Changing a nanobody against a Flavobacterium DUF86 protein

The target is a DUF86 domain-containing protein from Flavobacterium, possibly a single domain of it. Its site is a mostly helical surface where a cluster of glutamates lies beside a more hydrophobic patch.

Target sequence: MAKSFAHCKAIGVKENYDFAETEAYDALIIKLTRNSDVFFQQIVKGYFKLKGEDHLFFIDRLNLLEKIGVIDSADALMELKSFRNQAVHEYSAVAFQELYEEAVQLTPFFQKTVSDFTNYLKREGAL

Starting nanobody: EVQLVESGGGQVETGGSLRLSCQASGSILSFKWMAWFRQRPGKEREFVATILRAGGFTTYGSSVKGRFTISRDNAKSTVYLQMNSLKPEDTAVYYCYAFKPGGKSWGQGTQVTVSS

Backbone model:
Amino acid sequence: MAKSFAHCKAIGVKENYDFAETEAYDALIIKLTRNSDVFFQQIVKGYFKLKGEDHLFFIDRLNLLEKIGVIDSADALMELKSFRNQAVHEYSAVAFQELYEEAVQLTPFFQKTVSDFTNYLKREGAL
Amino acid sequence: EVQLVESGGGQVETGGSLRLSCQASGSILSFKWMAWFRQRPGKEREFVATILRAGGFTTYGSSVKGRFTISRDNAKSTVYLQMNSLKPEDTAVYYCYAFKPGGKSWGQGTQVTVSS
Repeated sequence: MAKSFAHCKAIGVKENYDFAETEAYDALIIKLTRNSDVFFQQIVKGYFKLKGEDHLFFIDRLNLLEKIGVIDSADALMELKSFRNQAVHEYSAVAFQELYEEAVQLTPFFQKTVSDFTNYLKREGAL
Repeated sequence: EVQLVESGGGQVETGGSLRLSCQASGSILSFKWMAWFRQRPGKEREFVATILRAGGFTTYGSSVKGRFTISRDNAKSTVYLQMNSLKPEDTAVYYCYAFKPGGKSWGQGTQVTVSS
């Protein structure tokens, strides 16, 4: 993911993208979607299962993690989840290119969130 | 639609500080993020800093990280760029940018000149 992100940053924000630029952004979106699914479905969900709280709704899990200071923003992670859902169901090329800008903006936030949560799990002895 | 007006540019000596302001004609909470870009003489426009609507998360270009700070005041519909430890290579036209699906807005730019 880090290489794809660096490549897309070098391309930047444009009105039109050529084939190679489109391929680079598509790769970033796929990697961001894949990695966020692993984070939400395996890491976060697994943590709450170990805590005996696997009955919580997704948003409640994120709000709790924010409240205890483990993640920066539950709302921003909900934006990432919405981004993932849009990337799967996108209906037009113009709207899909707007996802390019979102992917670039969300990637650093997601990377920091994963790092922060991983460090928290290490302190708790769960890793 | 939403208009962005930058201010606070000017001339400053190396090592000095400036604060840029970007006033929006409507609520900045309608945008998913706001950002600063700059165009140095003879160069392409380049990324400087971003602030996300959700969580207020900030990201910086490598050449400005640690020296520049992006912030916002939602009540005033204003985004700021605090520029410290300025260098001659920071001389550029600085542009405010706001993004939402179906709507991108650019400011007209404000000149920053850093003299030796």

None of these binders has been made or assayed, so every structure and binding effect is a prediction. Numbering is sequential along each chain, with no antibody scheme, and residues belong to the binder unless marked as the target's.

At the start, Lys32 and Trp33 of CDR1 and Tyr97, Phe99 and Lys104 of CDR3 face the acidic cluster of target Glu98, Glu101 and Glu102. In CDR2, Thr50 hydrogen-bonds to target Gln105, Arg53 pairs with target Glu79, and Phe57 rests on target Pro108, Phe109 and Lys112. Each mutant is built on the best design so far, called the working design, and replaces it only if predicted to bind better.

1. For F57W/G103K, the model expects binding to fall sharply. Phe57 covers the patch around target Phe109, while Gly103 in CDR3 only grazes target Glu98. With both enlarged, the binder cannot be placed reliably, so there are no new contacts to show which change is responsible.

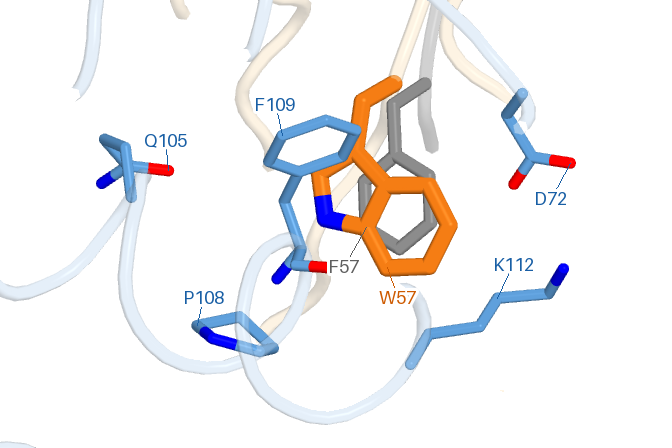
F57W near target Pro108, Phe109 and Lys112, with the old side chain gray, the new one orange and target residues blue. Throughout, dashed lines are the polar contacts of just the one model drawn; the discussion ignores those that don't recur across predictions.

2. Here is the prediction for W33F/F99Y: binding is up. The smaller Phe33 stays against target Glu101 and Gln105 but leaves target Glu102. Tyr99 still lies on target Glu101 and trades packing against target Glu98 for a hydrogen bond to its backbone. Leu52 now settles onto target Gln105 and Phe109, and Tyr97 onto target Glu101. This suggests a closer fit, though neither change can be credited alone. Both enter the working design.

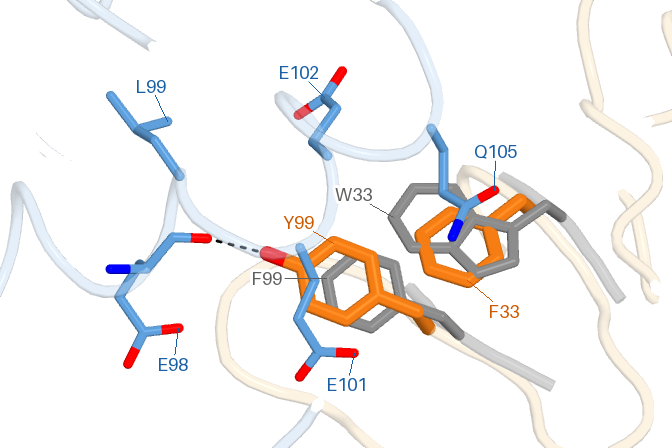
W33F and F99Y beside target Glu98, Glu101, Glu102 and Gln105.

3. Given F31Y/K100R/P101R, predicted binding rises. Positions 31 in CDR1 and 100 in CDR3 make no lasting target contact before or after. Where Pro101 only brushes the surface, Arg101 reaches along target Gln86 and Leu99 and forms a salt bridge with target Glu102, as Lys32 loses its own. A long, positive side chain suits this acidic region, making Arg101 the likeliest contributor, although it is not tested alone. All three changes are kept.

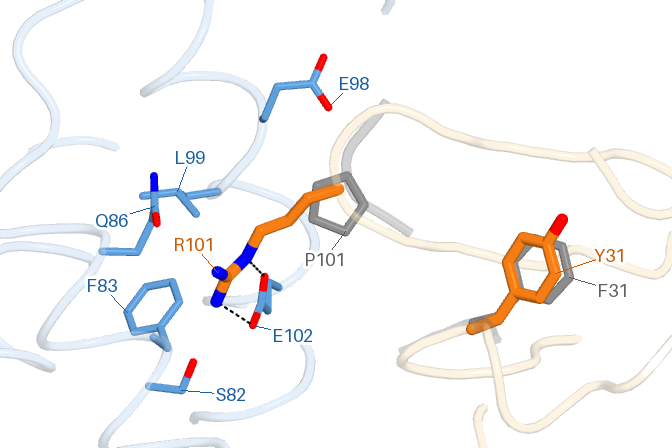
P101R and F31Y, shown with target Ser82, Gln86, Leu99 and Glu102.

4. Next to the working design, the R53T mutant is predicted to bind better. This CDR2 position gives up its salt bridge to target Glu79, and Thr53 makes no steady contact in return. Lys32 also stops packing against target Glu102. These losses do not explain the gain, but Lys32 pairs with target Glu79 in the resulting design, so the arginine may be redundant. R53T is carried forward.

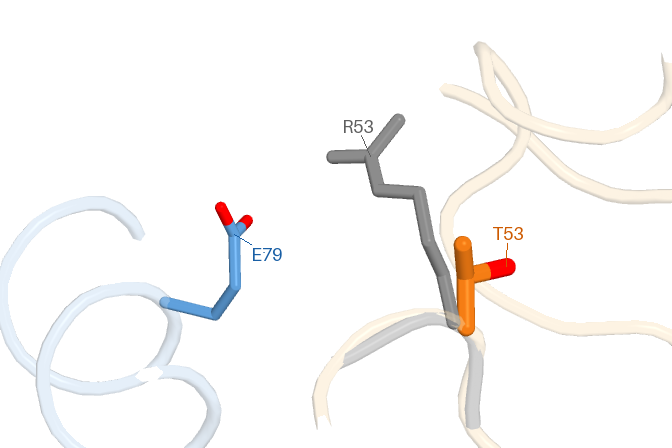
R53T beside target Glu79.

5. Introducing F57Y/Y99K/G102K is expected to leave binding about the same. Tyr57 keeps target Phe109 but exchanges target Pro108 and Lys112 for target Asp72. Lys99 retains the backbone hydrogen bond to target Glu98 and adds a salt bridge there, at the cost of the ring's packing. Lys102 in CDR3, like the glycine, hardly reaches that glutamate. Elsewhere, Lys32 and Phe33 gain contact with target Glu102, while Tyr97 loses its hydrogen bond to target Glu101. Gains and losses may cancel, and the working design stands.

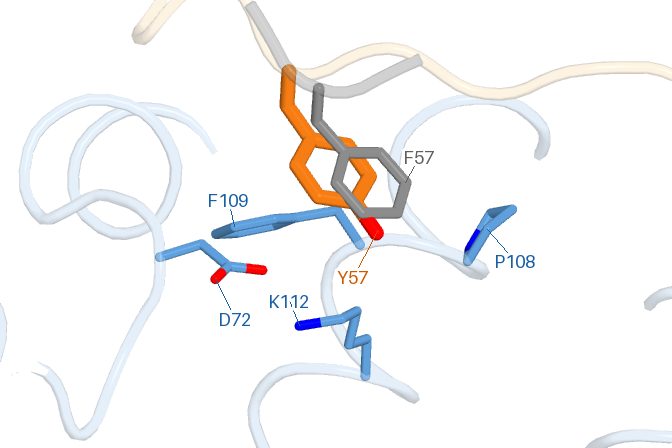
F57Y among target Asp72, Pro108, Phe109 and Lys112.

6. For T50Y, the model expects binding to fall steeply. Like threonine, the tyrosine packs against target Gln105 and hydrogen-bonds to it, and it even adds a bond to that residue's backbone. However, framework Phe37 loses target Val13, Leu52 loses target Gln105, and Tyr97 no longer packs against target Glu101. The large ring probably props the surfaces apart, so a local gain costs contacts elsewhere.

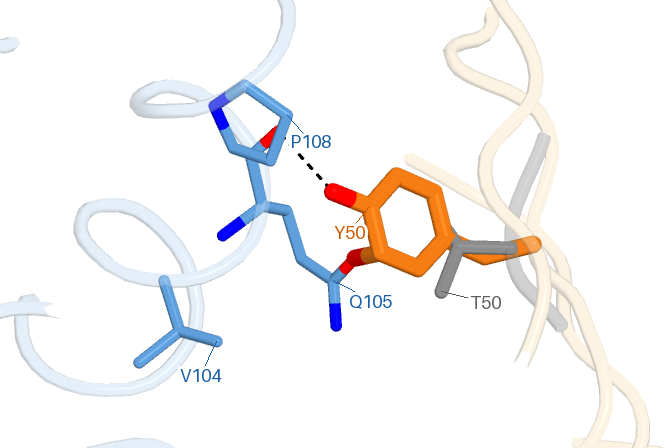
T50Y beside target Val104, Gln105 and Pro108.

7. The computed call for T50Y/A54V/F57K is that binding is far down. These CDR2 changes repeat the bulky Tyr50, enlarge the alanine lying on target Asp75 and Ala76, and replace the Phe57 ring with a charged chain. No dependable pose emerges. T50Y alone could account for the result, so it says little about the other two.

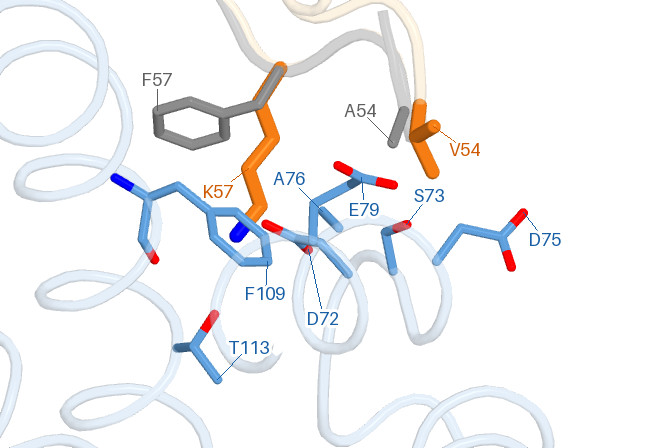
F57K and A54V, laid onto the working design's pose, near target Asp75, Ala76 and Phe109.

8. With T50L/G102Y, modelled binding drops heavily. The binder adopts a different pose, with Leu50 on target Leu64 and Ile68 and Tyr102 making no lasting contact. Leucine cannot supply threonine's side-chain hydrogen bond to target Gln105, which may help explain the move, though replacing a flexible glycine could also matter.

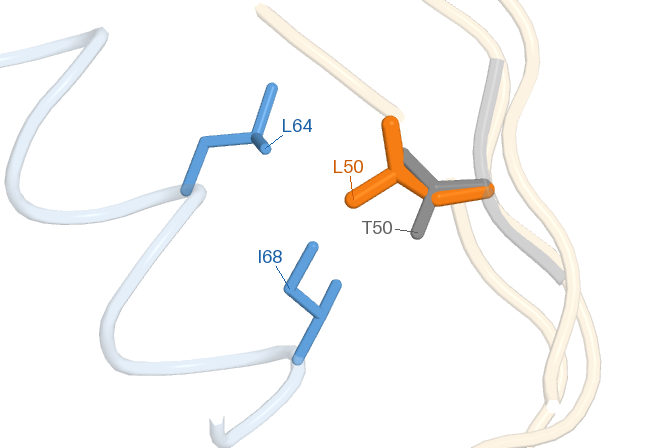
T50L near target Leu64 and Ile68, with the earlier binder laid onto the mutant's pose.

9. Compared with the working design, K32R/T50L/L52Q is predicted to bind far worse. The original residues provide the salt bridge to target Glu79, the hydrogen bond to target Gln105 and nonpolar packing against target Phe109. Arginine preserves the charge, so the two CDR2 changes look more disruptive, but the modelled complex is too uncertain to confirm this.

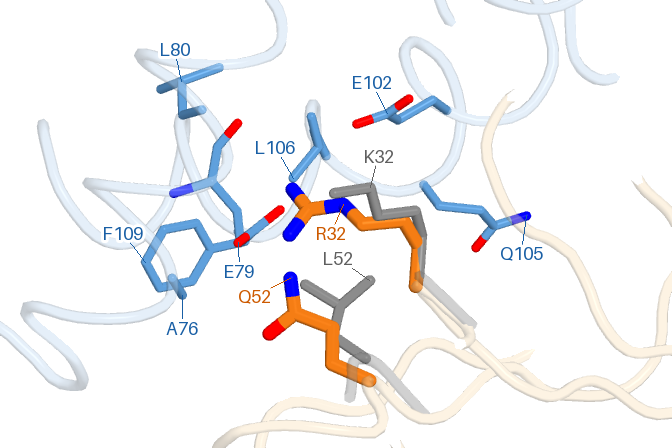
L52Q and K32R, laid onto the working design's pose, near target Glu79, Gln105 and Phe109.

10. Introducing L52R/Y97V is expected to lower binding greatly. Arginine puts a charge where Leu52 lies against target Gln105 and Phe109, and valine lacks the reach and hydroxyl with which Tyr97 meets target Glu101. Either could be costly, and the model offers no trustworthy pose to separate them.

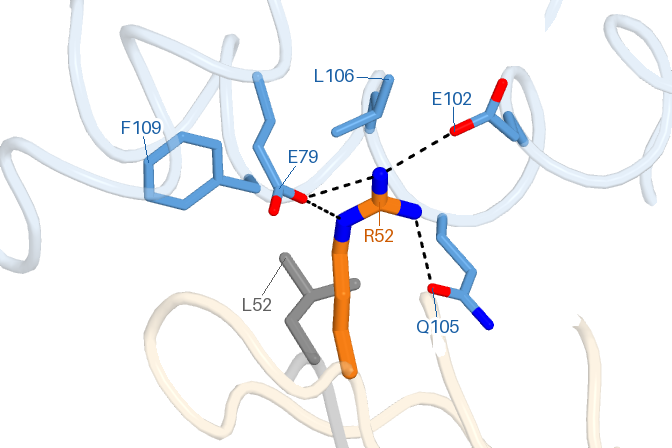
L52R near target Gln105, Leu106 and Phe109.

11. For Y99W, the model expects binding to hold. Tryptophan covers target Glu101 and Glu102 as tyrosine does, while the hydrogen bond moves from the backbone of target Glu98 to target Glu101. Arg101 loses its contact with target Leu99. Position 99 seems to accept either polar aromatic, and the working design keeps Tyr99.

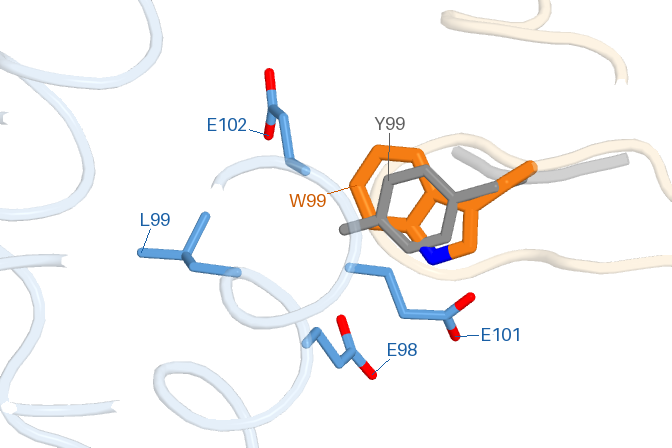
Y99W beside target Glu98, Leu99, Glu101 and Glu102.

12. Here is the prediction for F57R: binding is sharply down. A flexible, charged chain replaces the ring on target Pro108, Phe109 and Lys112, and the binder has no reliable placement. This single change isolates the importance of position 57. Arginine probably fits the nonpolar patch poorly and may be repelled by target Lys112.

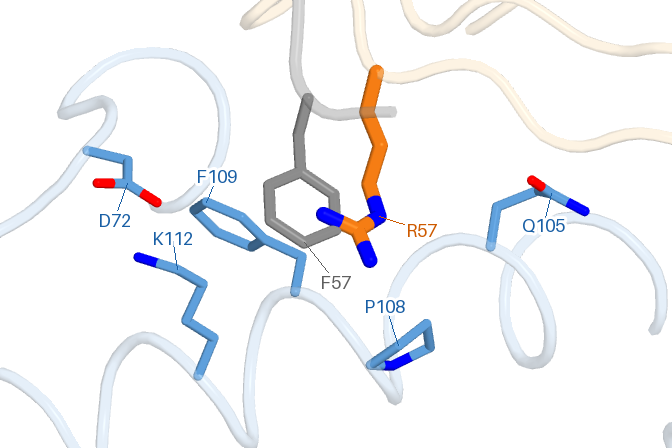
F57R near target Pro108, Phe109 and Lys112.

13. Given F57P/R101A, predicted binding drops a long way. Proline removes the same ring and constrains the CDR2 backbone. Alanine removes the side chain that, in the working design, bridges to target Glu102 and hydrogen-bonds to target Ser82. The model settles on no clear pose, plausibly because two separate anchors go at once.

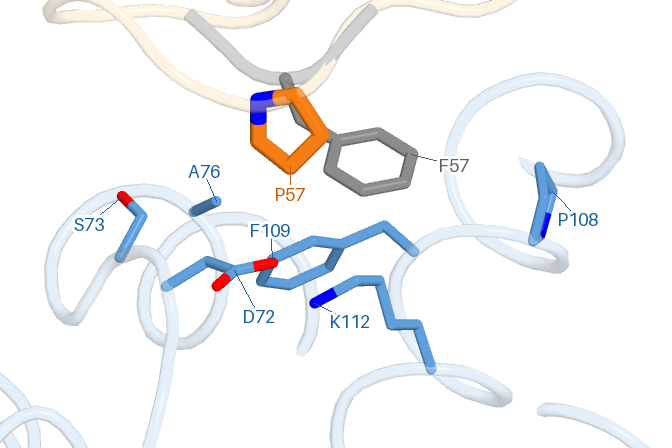
F57P near target Asp72, Pro108, Phe109 and Lys112.

14. Next to the working design, F33L/G102K is computed to bind much worse. Leu33 keeps target Gln105 but loses target Glu101, and Leu52 comes off target Phe109. Lys102 now packs against target Glu98. Since G102K also appears in mutant 5 with no net predicted loss, the missing ring at 33 is the likelier cause.

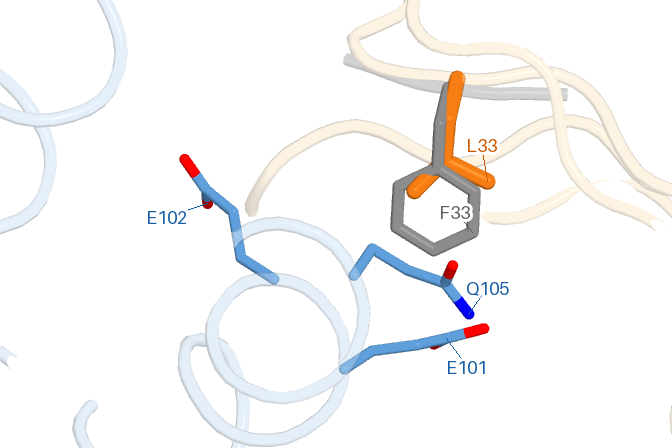
F33L beside target Glu101, Glu102 and Gln105.

15. Introducing F33Y/A54L is predicted to lower binding severely. Tyr33 hydrogen-bonds to target Glu101 instead of packing against it, and Leu54 keeps target Asp75 but loses target Ala76. Lys32, Tyr99 and Arg101 gain contacts with target Glu102, yet Leu52 leaves target Gln105 and Arg101 leaves target Leu99. Extra bulk at either changed position may shift the fit.

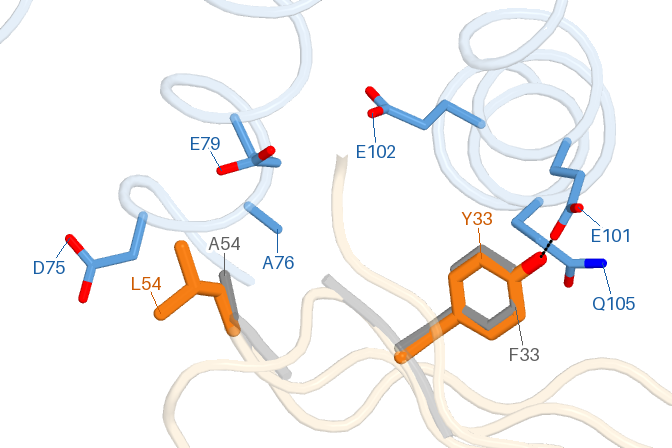
A54L and F33Y, shown with target Asp75, Ala76, Glu101 and Gln105.

16. For F57Q/K104R, the model expects a large fall in binding. Arg104 turns a glancing contact with target Glu101 into packing and a salt bridge. Gln57, however, retains only target Phe109, and Ala54 shifts from target Ala76 to target Glu79. The new charge pair apparently cannot make up for poorer coverage of the hydrophobic patch.

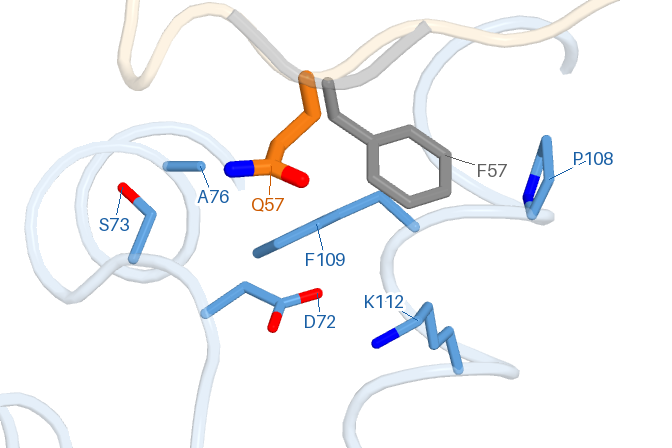
F57Q near target Ala76, Pro108, Phe109 and Lys112.

17. With F33K, modelled binding drops steeply. Lysine might seem a good partner for the nearby target glutamates, but it replaces a ring lying on target Glu101 and Gln105, and no convincing pose results. Flat packing appears to matter more here than opposite charge.

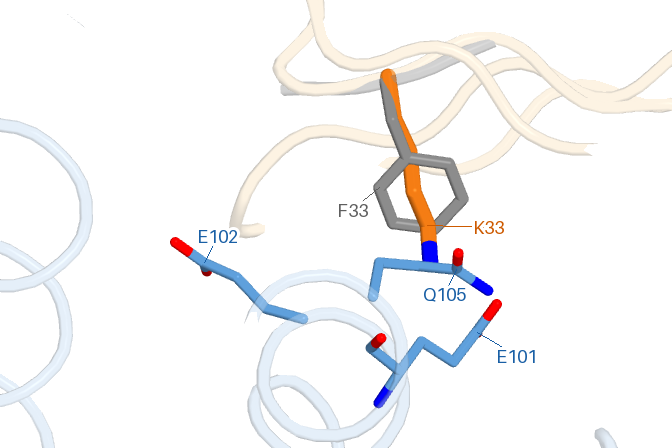
F33K, laid onto the working design's pose, beside target Glu101, Glu102 and Gln105.

The best design overall is mutant 4, which carries F31Y/W33F/R53T/F99Y/K100R/P101R and is predicted to bind far better than the start, with a confidently modelled interface.

Final sequence: EVQLVESGGGQVETGGSLRLSCQASGSILSYKFMAWFRQRPGKEREFVATILTAGGFTTYGSSVKGRFTISRDNAKSTVYLQMNSLKPEDTAVYYCYAYRRGGKSWGQGTQVTVSS

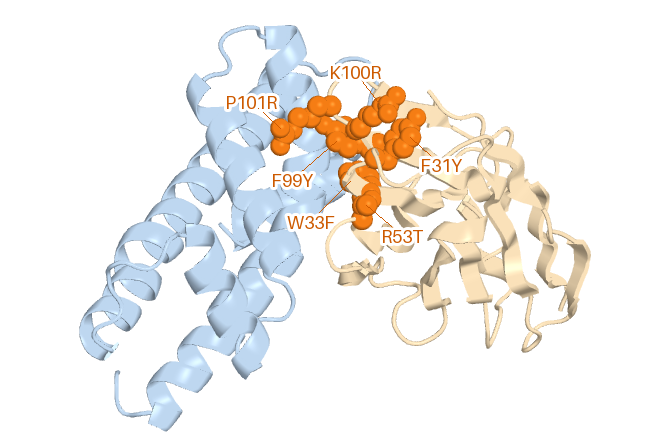
The whole final complex, with the target pale blue, the binder pale orange and side chains that differ from the start as orange spheres.

The predictions favor a binder that packs closely around target Gln105 and the neighboring hydrophobic patch. That means phenylalanine at 33, a small hydrogen-bonding threonine at 50, and phenylalanine at 57, where tyrosine may also be tolerated. Nonpolar Leu52, small Ala54 and hydrogen-bonding Tyr97 complete this surface, although they are only varied alongside other changes.

Against the target's acidic residues, the predictions favor a long positive side chain at 101 to reach target Glu102, with Lys32 meeting target Glu79 and threonine preferred over arginine at 53. Position 99 is more forgiving, accepting tyrosine, tryptophan and perhaps lysine. The things to avoid are bulk at 50, a positive charge in place of the ring at 33 or 57, and any new hydrogen bond or salt bridge that comes at the expense of the central packing.